Client: The target is an N-acetyltransferase domain-containing protein from Gammaproteobacteria.

Target sequence: MPVIVETLAQPSAQDRLDLAKIYADAPDWLFAPHADGAALVAAGLAAGELIAGRFNDRLLGAALLRRGDDAWQLSHLCVRGITRGRGVGRRLLDEARRLAAEAGKPLRLVAPDGHLEARALAARHGLPLDSL

Starting binder: SPDEEEDRRFRVALRRLRRRMRAAGAPKAALSLISALIAFAAHGQLARITNREFRNFRRRQRRAARSMPPDLRREIEAIIDRAADIRRRRIARQ

The two are predicted to dock like this:
């Protein structure tokens, strides 16, 4: 059974619990400019930007995908630590790239300055990285 | 090329260190930064790590090392030194 990537419009009660677990694994800097994971999720849902990876009806990873005029922007990518080996993060990023390409837009990563983890993700996938 | 071979050997050492640190209970923040160095080495971009990023990498590894056995602590310091040396040499060639 594959990981299914989707834009969450109306998350179920279980989906909200899963999202909380996903971002509980995140370093504090990942939430910027949001105060915490809950604020990040609420903002993403309100904007229609939250994408998530579902496996066996459970969300295992999430990110925000903003559809900018010049480029689409992926940010706040986080996967649960216990999902090692399933490629949830790669699936989220691959789907974001596919959707952006379908819209005729390049994909860029966005993260706060000064965090090697974000720059390493950008380098691994050959994507440009913008600061907040 | 010599840089590519150096980076390959460094990645082997980094993966070994990450495995040992994980087994010893190292914090996720420290492990994530080792993974980041592996990615930079895989793309020949160790010189692109900024001074602030490297200082943070070093600080996190040293914090983790305080709870590690002496042999693992020495390996952590050796990796920090090796990363610094590779980075310094390549920056000097730009």
């Amino acid at each position: 059974m594959p990981v299914i990537v989707e834009t969450l419009a109306q998350p179920s009660a279980q989906d909200r619990l899963d999202l909380a677990k996903i971002y509980a694994d995140a370093p504090d800097w990942l939430f910027a400019p949001h105060a915490d994971g809950a604020a990040l999720v609420a903002a993403g849902l309100a904007a229609g930007e939250l994408i998530a990876g579902r496996f066996n009806d459970r969300l295992l990873g999430a990110a925000l995908l903003r559809r900018g005029d010049d480029a689409w922007q992926l940010s706040h990518l986080c996967v649960r630590g216990i999902t090692r080996g399933r490629g949830v993060g790669r699936r989220l990023l691959d789907e974001a790239r596919r959707l952006a390409a379908e819209a005729g837009k390049p994909l860029r990563l966005v993260a706060p300055d000064g965090h090697l983890e974000a720059r390493a993700l950008a380098a691994r996938h050959g994507l440009p990285l913008d600061s907040l | 090329s010599p840089d590519e071979e150096e980076d390959r050997r460094f990645r082997v050492a980094l993966r070994r260190l990450r495995r040992r640190m994980r087994a010893a209970g190292a914090p996720k923040a420290a492990l994530s930064l080792i993974s980041a160095l592996i990615a930079f080495a895989a793309h020949g971009q160790l010189a692109r790590i900024t001074n602030r990023e490297f200082r943070n990498f070093r600080r996190r590894q040293r914090r983790a090392a305080r709870s590690m056995p002496p042999d693992l602590r020495r390996e952590i310091e050796a990796i920090i030194d090796r990363a610094a040396d590779i980075r310094r040499r390549r920056i000097a060639r730009q």

Consultant: Every structure and every change in binding I describe is a computed prediction, not a measurement.

Client: Is L to I at position 37 of the binder a neutral change as far as binding goes?

Consultant: L37 is in the binder's second helix, and its contacts are unknown because the starting design cannot be placed reliably on the target. Yes, the substitution is predicted to be neutral. The mutant's placement is uncertain too, and the starting design remains our baseline.

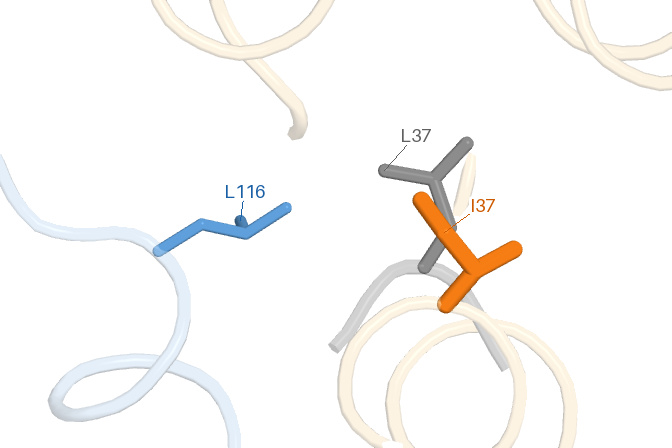
L to I at binder position 37, with the old side chain in gray, the new one in orange and target residue L116 in blue. Each close-up shows one of several predicted models, with close polar atoms joined by dashes; the text follows the consensus of the predictions, so the two can differ.

Client: Would F to W at position 40 tighten or loosen the grip on the target?

Consultant: F40, in the same helix, has no dependable contacts to describe. The substitution is expected to loosen the grip. Tryptophan's extra bulk may be unwelcome, but without a trustworthy complex that is a guess.

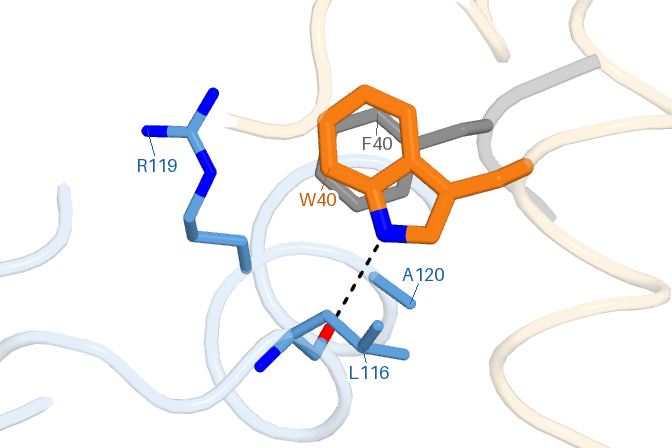
F to W at binder position 40, with target residues L116, R119 and A120.

Client: Does L to Q at position 37 make the binder stick better?

Consultant: L37's partners are still undefined. No, predicted binding gets worse. Since isoleucine is tolerated and polar glutamine is not, the position may prefer a hydrophobic side chain, though neither mutant docks convincingly.

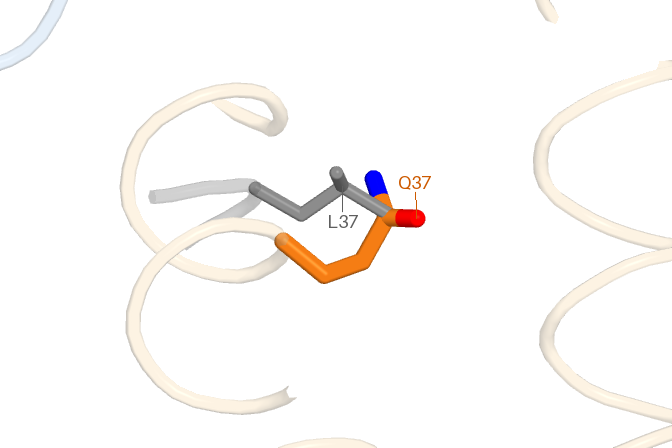
L to Q at binder position 37, with the old binder overlaid on the new pose and no target residue near enough to draw.

Client: Does A to K at position 36 strengthen or weaken the complex?

Consultant: A36 is another second-helix residue without known partners. Lysine weakens the modelled complex. It is long and charged where alanine is tiny, but no reliable pose shows whether that is the cause.

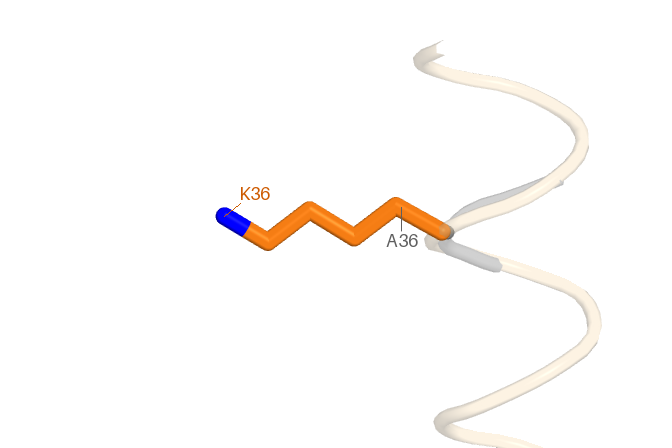
A to K at binder position 36, with the old binder overlaid on the new pose and no target residue within drawing range.

Client: Would E to M at position 53 help or hurt the interaction?

Consultant: E53 lies in the third helix, its contacts likewise unresolved. The substitution is predicted to hurt. It removes a negative charge, but the mutant's placement is too uncertain to explain the loss.

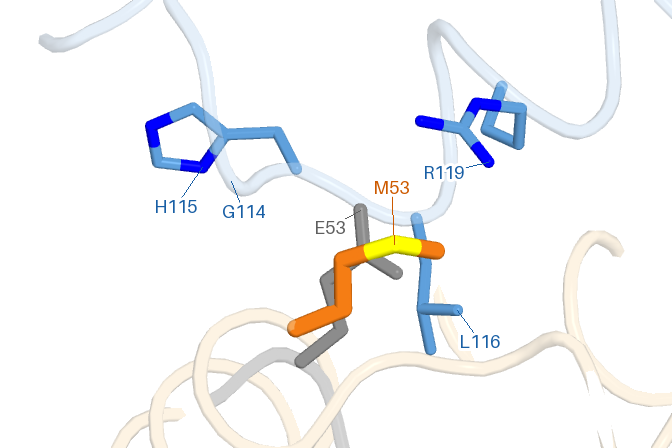
E to M at binder position 53, with target residues G114, H115, L116 and R119.

Client: Would the mutant with A to T at position 39 bind better or worse than the baseline?

Consultant: A39, in the second helix, has no assignable contacts. The mutant is predicted to bind far better, and it becomes the baseline. The binder now takes a credible position, with T39 resting against the target's A120 and R124 and hydrogen bonding to R124. Threonine offers a methyl group for packing and a hydroxyl for bonding, which probably help anchor it to this target helix.

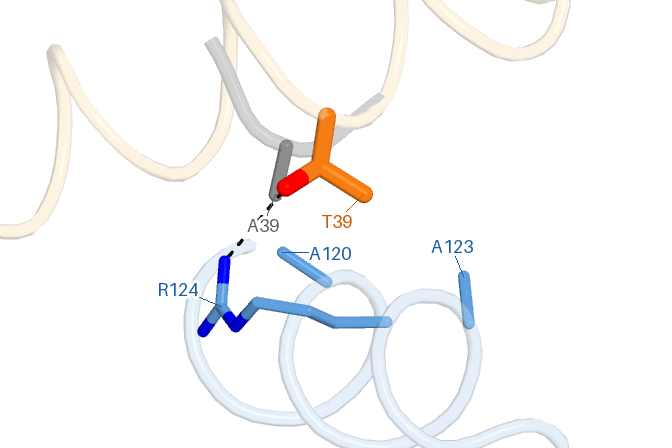
A to T at binder position 39, with target residues A120, A123 and R124.

Client: Is E to F at position 53 a neutral change?

Consultant: In this baseline, E53 lies against the target's L116 and R119 and forms a salt bridge with R119. No, the prediction is strongly detrimental, and the binder no longer has a reliable placement. Phenylalanine cannot supply the salt bridge, and its ring may also be too bulky here.

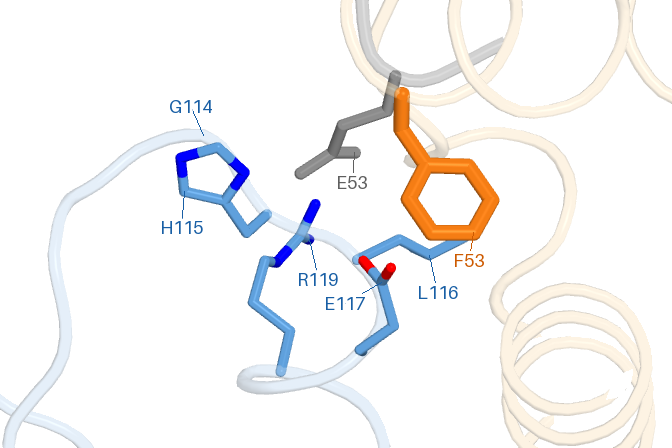
E to F at binder position 53, overlaid on the earlier design's pose, with target residues G114, H115, L116, E117 and R119.

Client: Would L to Q at position 33 tighten or loosen the grip?

Consultant: L33, in the second helix, touches the target's L116 and E117. The computed grip tightens greatly, so Q33 joins T39 in the baseline. Glutamine keeps the contact with E117 and adds a hydrogen bond to it, plausibly because an amide suits an acidic neighbor better than a hydrocarbon does.

Other contacts shift and may contribute. The binder's R52 gains a salt bridge with target D113, and its K28 trades a salt bridge with target D25 for a hydrogen bond to the backbone of V79. Less favorably, binder I49 leaves target L116, and binder R22 approaches the target's similarly charged R84.

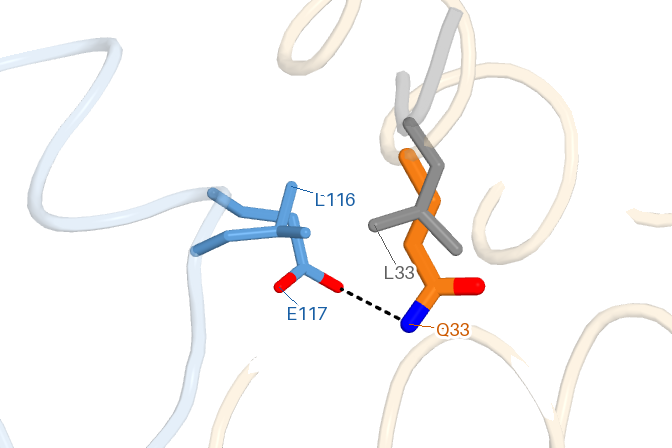
L to Q at binder position 33, with target residues L116 and E117.

Client: Does R to W at position 60 make the binder stick better?

Consultant: R60, in the third helix, only grazes the target's P27 and W29. No, binding is expected to worsen. Tryptophan finds no lasting partner, and the hydrogen bond from binder Q33 to target E117 disappears, so the cost may be indirect.

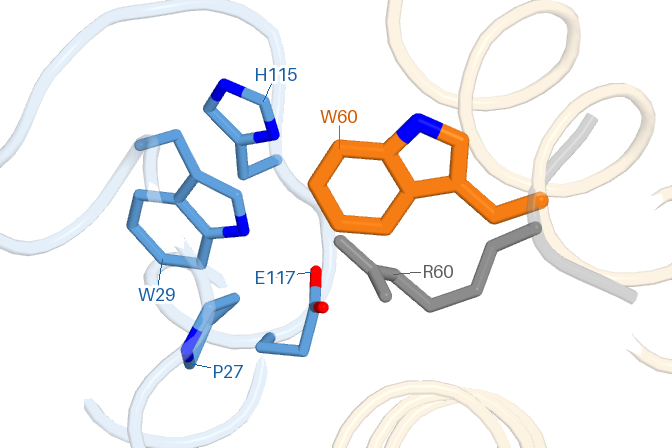
R to W at binder position 60, with target residues P27, W29, H115 and E117.

Client: Does R to T at position 52 strengthen or weaken the complex?

Consultant: From the third helix, R52 pairs with the target's D113 and touches G114. The substitution is predicted to do neither, so arginine stays. Threonine keeps the G114 contact without the salt bridge, suggesting that this charge pair adds little.

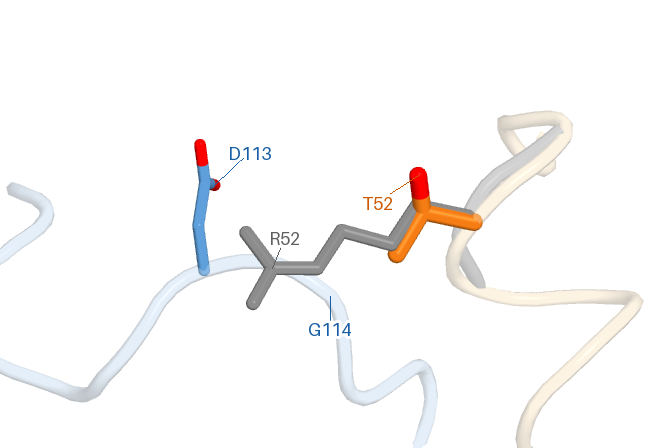
R to T at binder position 52, with target residues D113 and G114.

Client: Would F to L at position 40 help or hurt?

Consultant: F40 now sits against the target's L116, R119 and A120. Leucine is predicted to help, and it enters the baseline. It keeps those partners, while binder A36 gains contact with target E117, and binder H43 with target A123 and R124. The smaller side chain may let the helices settle together, which also fits tryptophan's poor showing. Farther off, binder R22 moves away from target R84, and binder K28 loses its contacts with target V79 and G81.

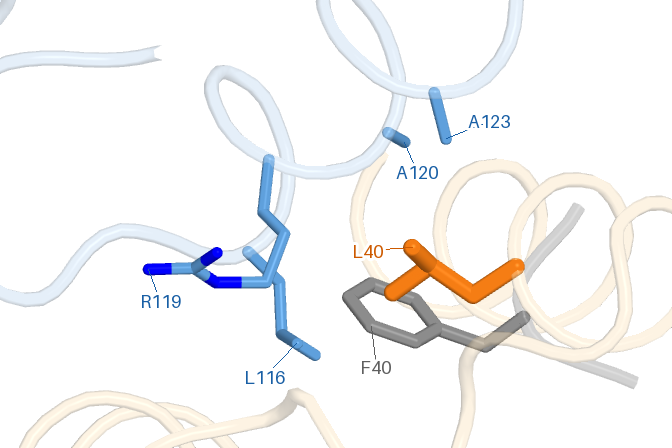
F to L at binder position 40, with target residues L116, R119, A120 and A123.

Client: Would R to K at position 48 give better or worse binding than the baseline?

Consultant: R48, in a binder loop, hydrogen bonds through its backbone to the target's R119, with their positive charges close together. Predicted binding is about the same, so R48 stays. Lysine keeps the bond, as one might expect of a backbone interaction, and losing the close approach of like charges brings no evident benefit.

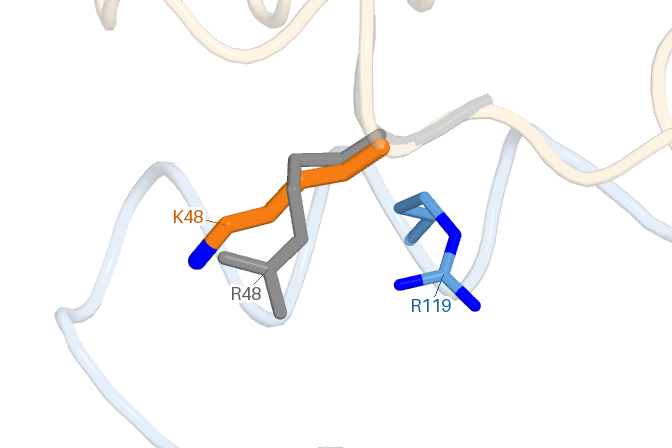
R to K at binder position 48, with target residue R119.

Client: Is L to M at position 40 neutral for binding?

Consultant: L40 contacts the target's L116, R119 and A120. Yes, it is modelled as neutral, and leucine is retained. Methionine keeps R119 and A120 and reaches A123 instead of L116, while binder R48 loses both its backbone bond and its charge repulsion with target R119. These changes may offset one another, and either nonaromatic side chain seems to fit.

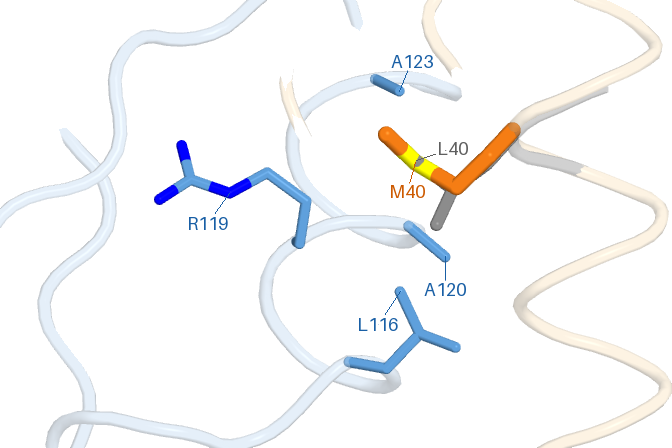
L to M at binder position 40, with target residues L116, R119, A120 and A123.

Client: Would E to H at position 53 tighten or loosen the grip?

Consultant: E53 now lies along the target's G114, H115, L116 and R119, salt bridging to R119 despite the acidic D113 nearby. Histidine is expected to loosen the grip. It still touches G114, H115 and L116 but loses R119, and binder R48's backbone bond to R119 goes too. The missing negative charge is the likely cause.

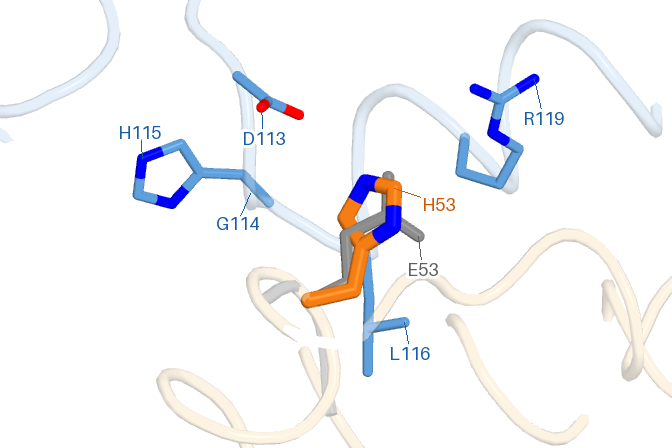
E to H at binder position 53, with target residues D113, G114, H115, L116 and R119.

Client: Does H to A at position 43 make the binder stick better?

Consultant: H43, in the second helix, leans on the target's A123 and R124. No, predicted binding stays roughly where it is, and the baseline is unchanged. Alanine merely brushes A123, so histidine's packing seems dispensable, although reduced repulsion between binder R48 and target R119 could mask a cost.

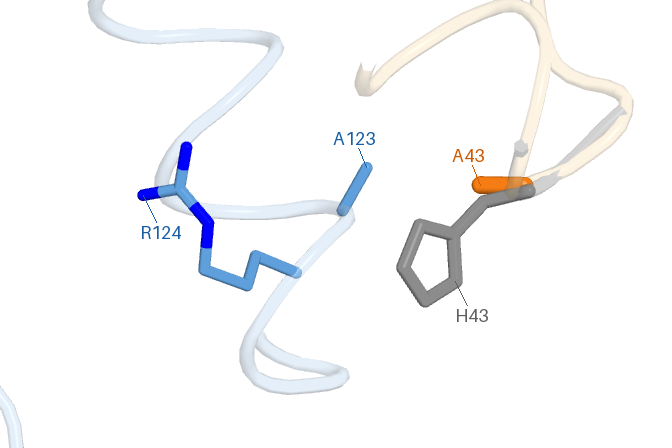
H to A at binder position 43, with target residues A123 and R124.

Client: Does E to L at position 53 strengthen or weaken the complex?

Consultant: E53 still touches the target's G114, H115 and L116 and pairs with R119. Leucine weakens the predicted complex. Like histidine, it keeps G114, H115 and L116 but loses R119. Binder R48 also loses its bond to R119, and binder R52 its contact with G114. A new hydrogen bond and packing between binder S32 and target E117 apparently cannot compensate, again pointing to the value of the salt bridge.

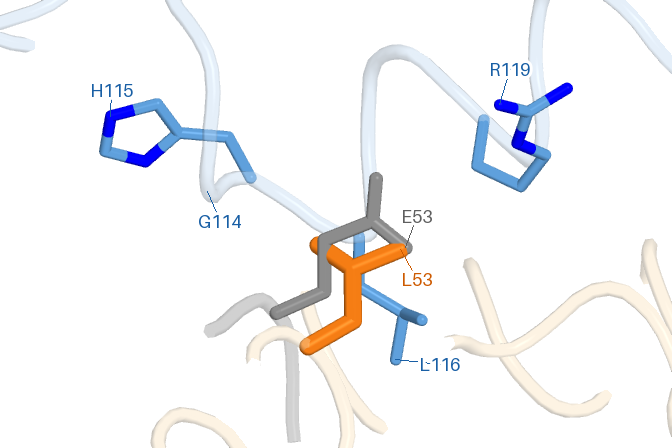
E to L at binder position 53, with target residues G114, H115, L116 and R119.

Client: Which design ranks best overall?

Consultant: The one combining A to T at position 39, L to Q at position 33 and F to L at position 40. Its predicted binding is far better than the starting design's, and its interface is modelled with confidence.

Its sequence: SPDEEEDRRFRVALRRLRRRMRAAGAPKAALSQISALITLAAHGQLARITNREFRNFRRRQRRAARSMPPDLRREIEAIIDRAADIRRRRIARQ

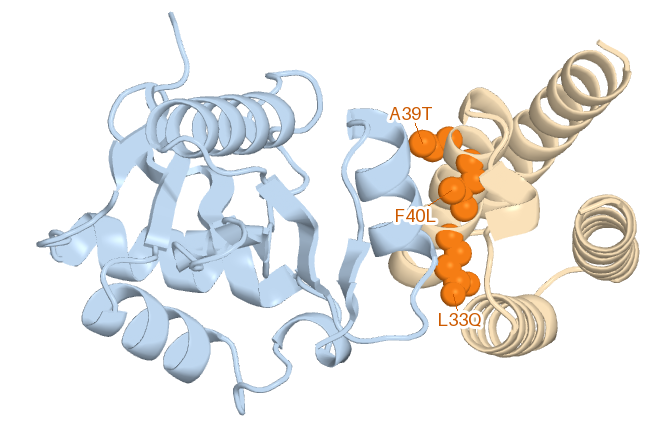
The whole final complex, with the target in pale blue, the binder in pale orange and side chains that differ from the start as orange spheres.

Client: What does this target want from a binder?

Consultant: The predictions favor covering the target's loop from D113 to H115 and the helical surface from L116 to R124. Target L116 is the hydrophobic center, surrounded by the binder's A36, L37, L40, I49 and F57. Position 40 does best with leucine or methionine rather than an aromatic ring. On weaker structural evidence, position 37 prefers leucine or isoleucine to glutamine, and position 36 alanine to lysine.

Around that center, they favor matched polar partners: threonine at 39 for target R124, and glutamate at 53 for target R119, where methionine, phenylalanine, histidine and leucine all fare worse. Glutamine is preferred to leucine at 33, although its bond to target E117 is not among the best design's steady contacts. Positions 43, 48 and 52 tolerate the substitutions tried. The predictions argue against tryptophan at 60, aromatic bulk at 40 and, most consistently, giving up the negative charge at 53.